A nanobody against a DUF4440 protein, swap by swap

A leucine lay at the heart of the site, a greasy side chain on a helix with an aspartate and a glutamate for neighbors. It belonged to the target, a DUF4440 domain-containing protein from Actinomycetes, and the binder facing it was a nanobody. Every structure and every effect on binding described here came from computation, and none was measured.

The target sequence was: MPDRHSDEQHILSLEDLRYEAVLSSDFDAFAELCHEELVYAHSNGERDDLRGYVDKCRQGVYVYHRIDHPVDQVKILGDIALVLGEMQAELTIRGTRTELDNSALAVWIRVGTSWKLLAYQPTPKPVKAALGQRGPTASAGSTP

The starting nanobody was: EVQLVESGGGLVQAGGSLRLSCVASGITLSGRILAWYRQPPGNERDWVATIGTRSTYYADSVKGRFTVSRDNAKNTLYLQMNSLEPEDTATYYCWDHRSAIWGQGTLVTVSS

Predicted structure:
């Protein structure tokens, strides 16, 4: 039986790598971490497949400046891993600087001896602490 | 034809060190996400270490004892293994995440 603790550590390393890839504009590395059937959801309700998301990133539609992605839990069920956590980012979307504060679900699927990102679903979090700190453009309506 | 060839395994005393090599042909290792796995006798393959373009990651069981590195000029991935324990006995494989290939492996036996 594979060591489940080792699988969790592996998944966490892959999560770090996928975010590092987009931060460093290494979209070849991002793509190689992903399953060909990737569904990449955005806070505004749009969905991209792998090619769509990567093409947008290469064209500068999304430019990430900072991403913090603490993990709350990793659940592994056979060949499926769920990564439950947060995604807090500063990015530029079509030339407009914005911020994200999302809860996040990432789904990884085992492929051979490794894992590939199969799905990503963010959910915007309610405004905290200084409630009412809203810019003219709400994050949920303009974010990747 | 893409090939990964591991070498450097052998018999070593507990507490000893080995350096494994993985030489690639048919692909360039620069910019790739690469990994080492190991398969203990009679068991399934376990992840050991991963090297990306900017960072490295280790399974807890080897952290602090093993170091993964690459030499892009030699198209070679390395695993430096120090403070070896009998539980490290396994066949070690390198892995290219992009092509999803791995080599024939190199056997490491750690005697108590």
């Amino acid at each position: 039986m594979p060591d489940r603790h080792s699988d969790e550590q592996h998944i966490l390393s892959l999560e770090d790598l996928r975010y590092e890839a987009v931060l460093s504009s290494d979209f070849d590395a991002f793509a190689e971490l992903c399953h060909e059937e990737l569904v990449y959801a955005h806070s505004n309700g749009e969905r991209d497949d792998l090619r769509g998301y990567v093409d947008k990133c290469r064209q500068g539609v999304y430019v990430y400046h900072r991403i913090d992605h603490p993990v709350d839990q990793v659940k592994i069920l056979g060949d499926i891993a769920l990564v439950l956590g947060e995604m807090q980012a500063e990015l530029t979307i079509r030339g407009t600087r914005t911020e994200l504060d999302n809860s996040a679900l990432a789904v990884w699927i085992r492929v051979g001896t490794s894992w590939k990102l199969l799905a990503y679903q963010p959910t915007p979090k309610p405004v905290k602490a200084a409630l009412g700190q809203r810019g003219p453009t709400a994050s949920a309506g303009s974010t990747p | 034809e893409v090939q990964l060839v591991e070498s450097g395994g052998g018999l070593v005393q507990a507490g000893g060190s080995l350096r494994l090599s993985c030489v690639a042909s048919g692909i360039t290792l620069s910019g790739r996400i690469l990994a080492w796995y190991r398969q203990p006798p009679g068991n399934e393959r376990d992840w050991v270490a991963t090297i990306g373009t900017r960072s490295t990651y280790y399974a807890d069981s080897v952290k602090g004892r093993f170091t993964v590195s690459r030499d892009n000029a030699k198209n070679t991935l390395y695993l430096q293994m120090n403070s070896l324990e009998p539980e490290d006995t396994a066949t070690y494989y390198c892995w290219d995440h992009r092509s999803a290939i791995w080599g024939q492996g190199t056997l490491v036996t750690v005697s108590s």

Residues were numbered sequentially along each chain, without an antibody numbering scheme. The leucine was the target's Leu17, and its acidic neighbors were Asp16 and Glu20. The nanobody's CDR2 lay along that helix, while CDR1 and CDR3 reached the target's Glu32 and Leu33 on another. Framework residues met the target's His5 to Ser13 stretch and its Thr113. Every swap was in the nanobody, and each mutant was built on the current lead, at first the starting design, and compared with it.

Gly52Thr, in CDR2, was expected to hurt binding badly. The glycine had only grazed the target's Leu17, and with threonine there the complex could not be modelled with confidence. A branched side chain may have found no room, or the loop may have needed glycine's flexible backbone. The starting design stayed in the lead.

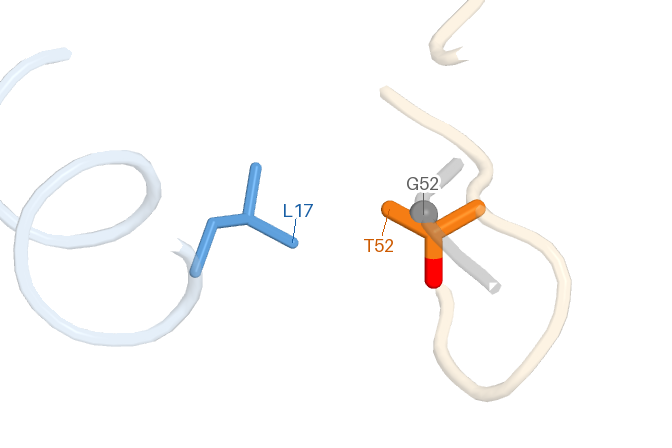
Gly52Thr beside Leu17, with the old side chain in gray, the new one in orange and the target's residues in blue. Only one of the repeated predictions is pictured each time, with dashes for its possible hydrogen bonds; a bond that most other predictions lack is treated as absent in the text.

With Ser55Arg, also in CDR2, predicted affinity rose. Serine had made a hydrogen bond to the target's Glu20. Arginine still lay against Glu20 but reached Asp16 to form a salt bridge, and the nanobody's Tyr57 gained its own hydrogen bond to Asp16. A long, positive side chain plausibly suited this acidic patch better than a short, neutral one. This mutant became the current lead.

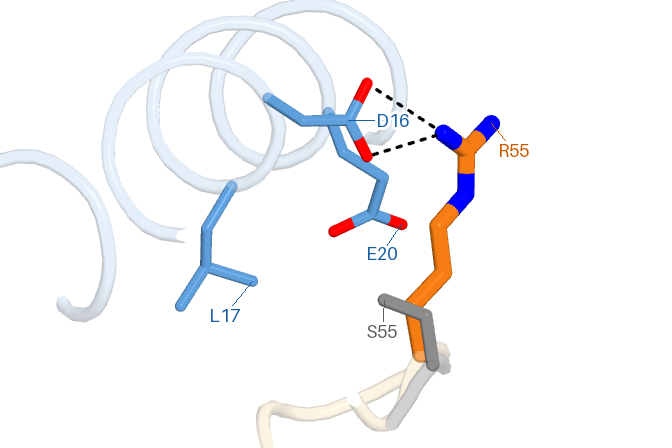
Ser55Arg with the target's Asp16, Leu17 and Glu20.

Tyr57Phe made a much poorer predicted binder. Like the tyrosine, the phenylalanine rested on the target's Ser13, Asp16 and Leu17, but without a hydroxyl it could not hydrogen-bond to Asp16. Nearby, the nanobody's Thr53 lost a hydrogen bond to the target's Asp26, and its Arg54 lost contact with Ser24. The hydroxyl seemed to help seat the whole loop, and tyrosine was kept.

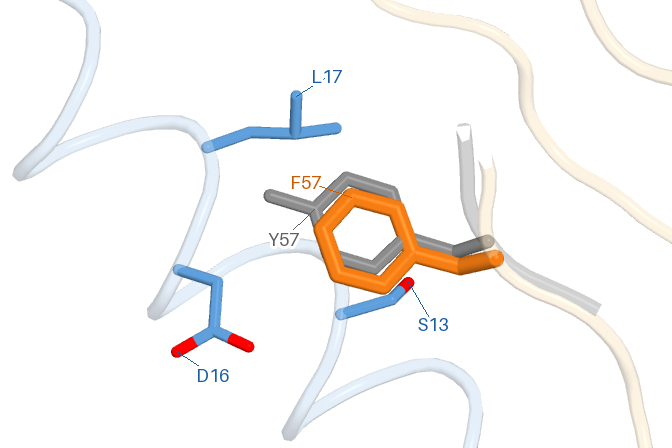
Tyr57Phe with the target's Ser13, Asp16 and Leu17.

Arg98Glu, in CDR3, was predicted to destabilize the complex severely. Arginine had formed a salt bridge with the target's Glu32. Glutamate stayed in contact and made a backbone hydrogen bond, but it brought one negative charge up against another. Trading attraction for repulsion was the likely cost, and the swap was dropped.

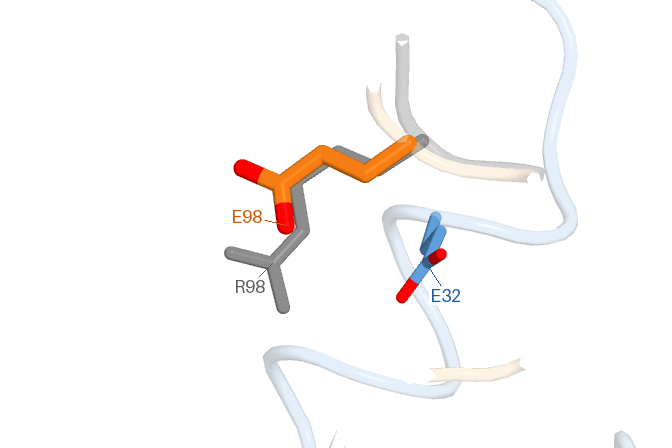
Arg98Glu with the target's Glu32.

Arg54Ile + His97Tyr left predicted affinity about where it was. In CDR2, Arg54 had made a salt bridge to the target's Glu20 and a hydrogen bond to Ser24, whereas isoleucine simply leaned on Glu20. In CDR3, His97 had touched the target's Leu33 and hydrogen-bonded to Ser114 and the backbone of Glu32. Tyrosine found different partners, hydrogen-bonding to His10 and lying against Leu14. The nanobody's Ile33 also lost its backbone hydrogen bond to Glu32. Gains and losses may have cancelled, or both swaps may have been neutral. Neither was carried forward at this point.

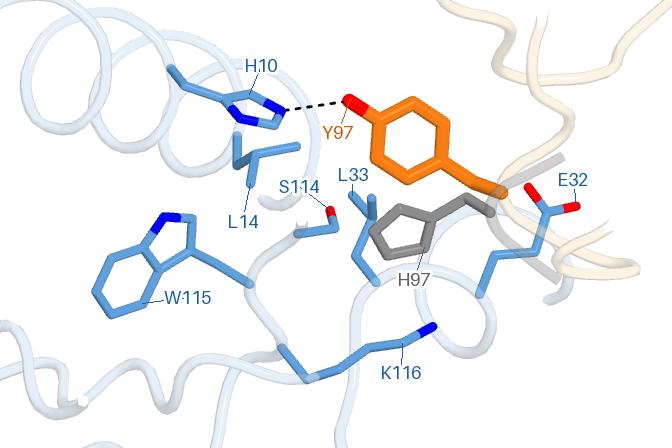
His97Tyr with the target's His10, Leu14, Glu32, Leu33, Ser114, Trp115 and Lys116.

The mutant Tyr57Gln + Ala59Leu ranked far lower. Glutamine preserved the hydrogen bond to the target's Asp16 and the contact with Ser13, but gave up the ring's packing against Asp16 and Leu17. Alanine had scarcely reached the target's Gln9; leucine pressed on both Gln9 and Ser6, and the neighboring Asp60 of the nanobody lost its hydrogen bond to His5. Together with the phenylalanine result, this suggested that position 57 needed both ring and hydroxyl, although the leucine could have shared the blame. The lead was unchanged.

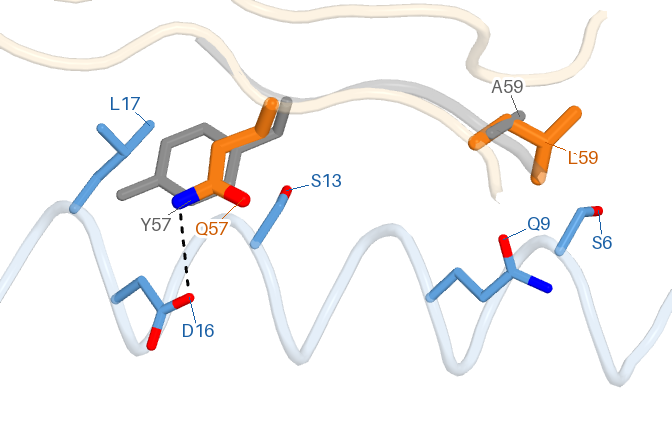
Tyr57Gln + Ala59Leu with the target's Ser6, Gln9, Ser13, Asp16 and Leu17.

Predicted affinity fell steeply with Ile33Trp + Trp95Gln. Ile33, in CDR1, had nestled among the target's Leu17, Ala29, Glu32 and Leu33, with a backbone hydrogen bond to Glu32. Tryptophan sat instead against Asp16, Leu17 and Glu20, and the whole nanobody shifted. In CDR3, Trp95 had rested on the target's Ser114, while glutamine found no lasting partner. Too much bulk at one position, too little at the other, or both could have moved the binder. Both swaps were discarded.

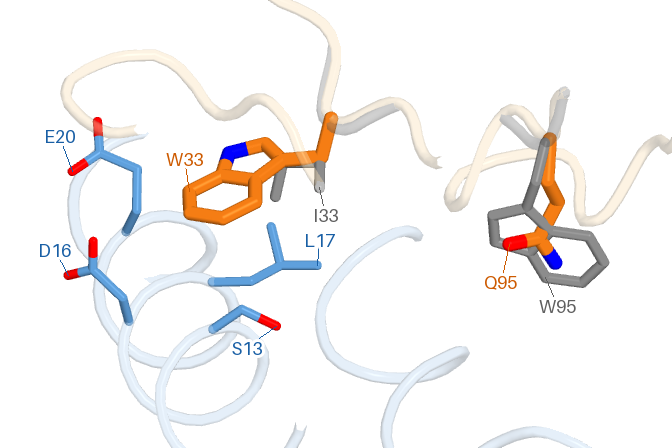
Ile33Trp + Trp95Gln near the target's Ser13, Asp16, Leu17 and Glu20, with the old binder laid onto the new pose.

Ile33Asn on its own was expected to hurt a great deal. No reliable binding pose emerged, so there were no new contacts to inspect. Putting a polar amide where isoleucine had met the target's Leu17, Ala29 and Leu33 may have removed hydrophobic support that this lead relied on. It was not adopted.

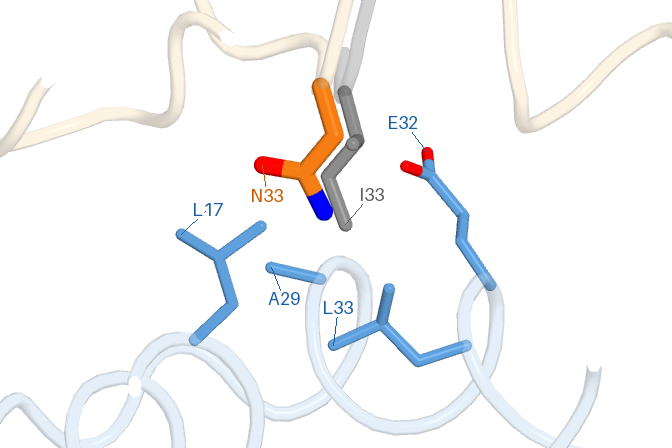
Ile33Asn with the target's Leu17, Ala29, Glu32 and Leu33.

Ile33Asn + His97Tyr was a better predicted binder than the current lead. Asparagine gave up the isoleucine's contacts with the target's Ala29 and Leu33, but stayed against Leu17 and hydrogen-bonded to Glu32. Tyrosine left the histidine's contacts with Leu33 and Ser114, hydrogen-bonded to His10, and lay against Leu14 and Glu32. Since the asparagine alone had ranked far lower, its effect evidently depended on position 97. Perhaps the larger ring supplied packing that let a polar residue settle at 33. Tyrosine was never tried alone, so its separate worth remained unknown. The pair was carried forward, with Arg55, as the new lead.

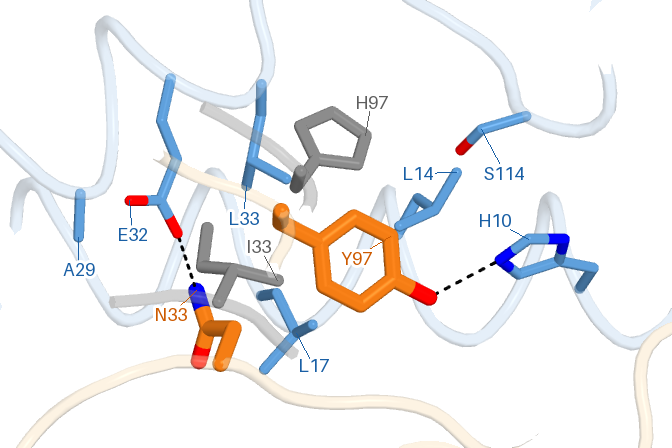
Ile33Asn + His97Tyr with the target's His10, Leu14, Leu17, Ala29, Glu32, Leu33 and Ser114.

Arg54Leu ranked about level with that lead. Leucine kept the contact with the target's Glu20 but could not keep the salt bridge, which the nanobody's Arg55 took up instead. That handover may explain why the charge at 54 seemed dispensable, in keeping with the earlier mutant carrying isoleucine there. With no predicted gain, Arg54 stayed.

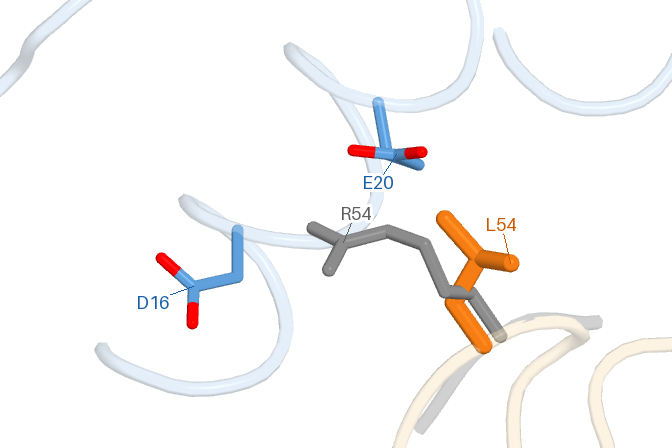
Arg54Leu with the target's Asp16 and Glu20.

Gly52Arg was predicted to destabilize the complex greatly. Glycine's light touch on the target's Leu17 gave way to a model with no trustworthy pose. Although Asp16 and Glu20 were close by, the positive charge that had suited position 55 apparently could not be accommodated here, and glycine was retained.

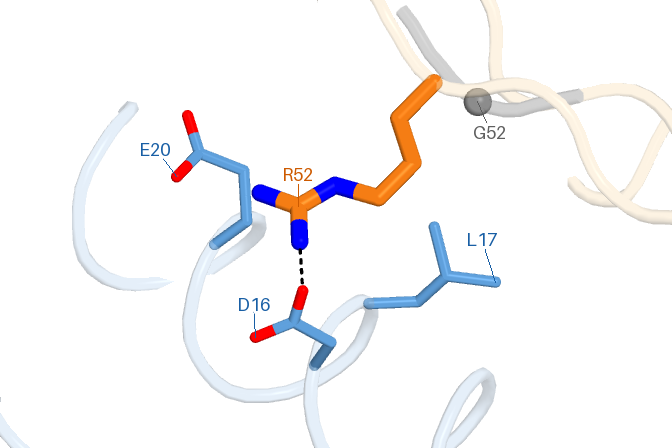
Gly52Arg with the target's Asp16, Leu17 and Glu20.

For Tyr57Asn + Tyr97Arg, predicted affinity dropped sharply. The nanobody could no longer be placed with confidence. One tyrosine had covered the target's Ser13, Asp16 and Leu17, the other Leu14 and Glu32, and they had hydrogen-bonded to Asp16 and His10 respectively. Losing both rings probably stripped away too much packing, though the damage could not be divided between them. The lead stood.

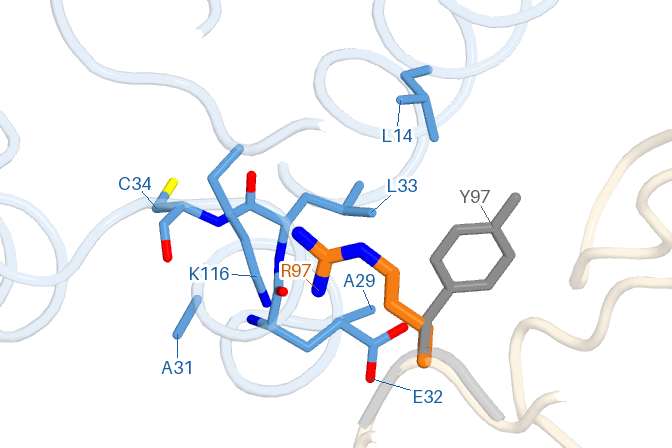
Tyr97Arg, with the mutant laid onto the earlier design's pose, near the target's Leu14, Ala29, Ala31, Glu32, Leu33, Cys34 and Lys116.

Gly52Lys ranked far below the current lead and was set aside. Lysine is slimmer than arginine and unbranched, yet in place of the glycine beside the target's Leu17 it too left the pose uncertain. With neutral threonine behaving the same way, charge seemed an unlikely explanation.

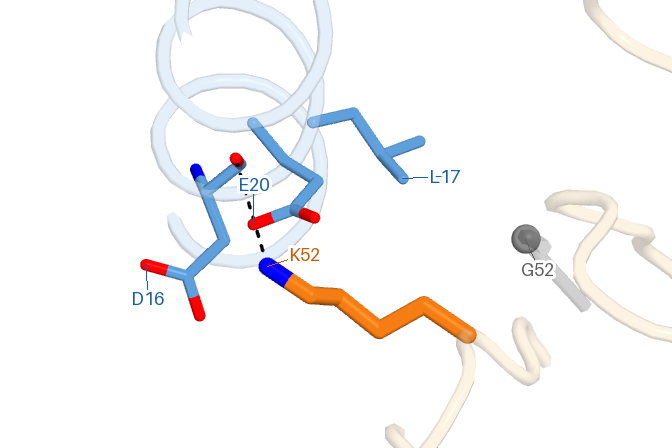
Gly52Lys with the target's Asp16, Leu17 and Glu20.

Thr50Ile + Tyr97Ser gave a far poorer predicted binder. Thr50, in CDR2, had just brushed the target's His10, Ser13 and Leu17, and isoleucine added bulk there while removing a hydroxyl. Serine was probably too short to replace the tyrosine's reach to His10 and Leu14, support on which Asn33 may have depended. No dependable pose was found, and either swap could have been responsible. Neither was kept.

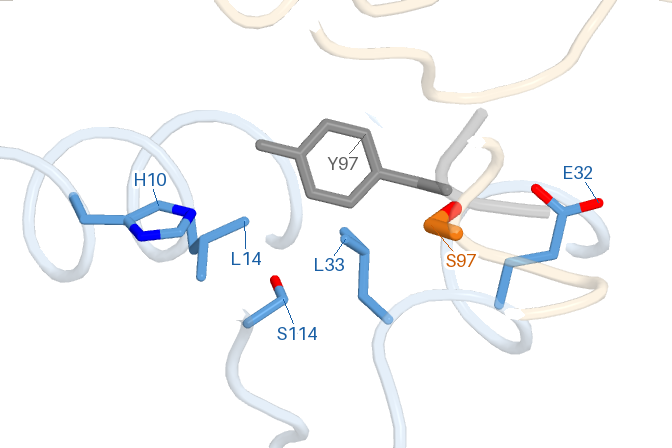
Tyr97Ser with the target's His10, Leu14, Glu32, Leu33 and Ser114.

Gly52His was expected to hurt binding severely. With a ring replacing the glycine next to the target's Leu17, the complex again had no credible arrangement. Branched, long and aromatic side chains had all fared alike, which pointed to a lack of space or a backbone requirement at this position.

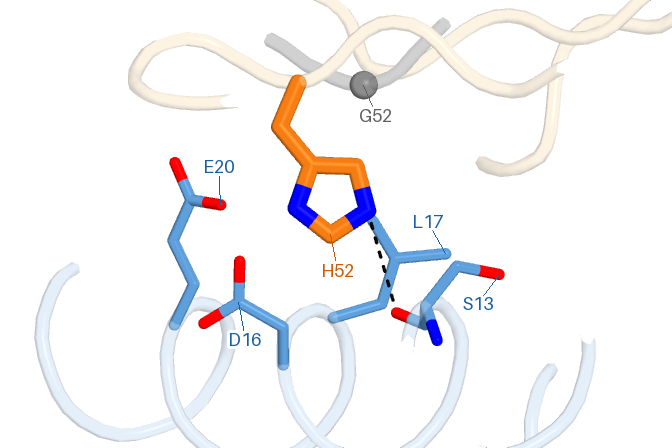
Gly52His with the target's Ser13, Asp16, Leu17 and Glu20.

The best design overall therefore carried Ile33Asn + Ser55Arg + His97Tyr. It was a far better predicted binder than the starting nanobody, and its interface was modelled with confidence.

Its sequence was: EVQLVESGGGLVQAGGSLRLSCVASGITLSGRNLAWYRQPPGNERDWVATIGTRRTYYADSVKGRFTVSRDNAKNTLYLQMNSLEPEDTATYYCWDYRSAIWGQGTLVTVSS

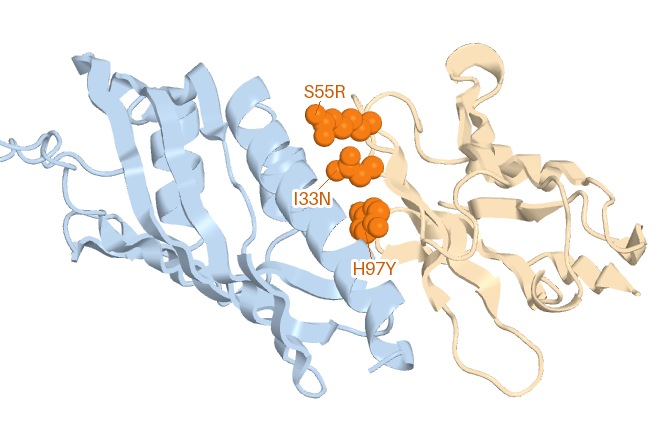
The whole final complex, with the target in pale blue, the nanobody in pale orange and the side chains that differed from the start as orange spheres.

Taken together, the predictions favored a binder that met this target's acidic residues with positive charges and hydrogen-bond donors, and covered its leucines with aromatic rings. In CDR2, that meant arginine at 55 for the target's Asp16, and tyrosine at 57 to cover Leu17 while hydrogen-bonding to Asp16. Position 54 tolerated a hydrophobic residue with Arg55 beside it. The target's Glu32 was best served by arginine at 98 and asparagine at 33, the latter only when paired with tyrosine at 97, which reached His10 and Leu14. The nanobody's Tyr37, Trp47 and Asp60 held the target's Thr113 and the start of the first helix but were never varied, and Trp95, against Ser114, was changed only in a pair. The predictions weighed against replacing Gly52, placing a negative charge opposite Glu32 or removing the hydroxyl at 57, and, less cleanly because those swaps came in pairs, against bulk at 33 or giving up either tyrosine ring at 57 and 97.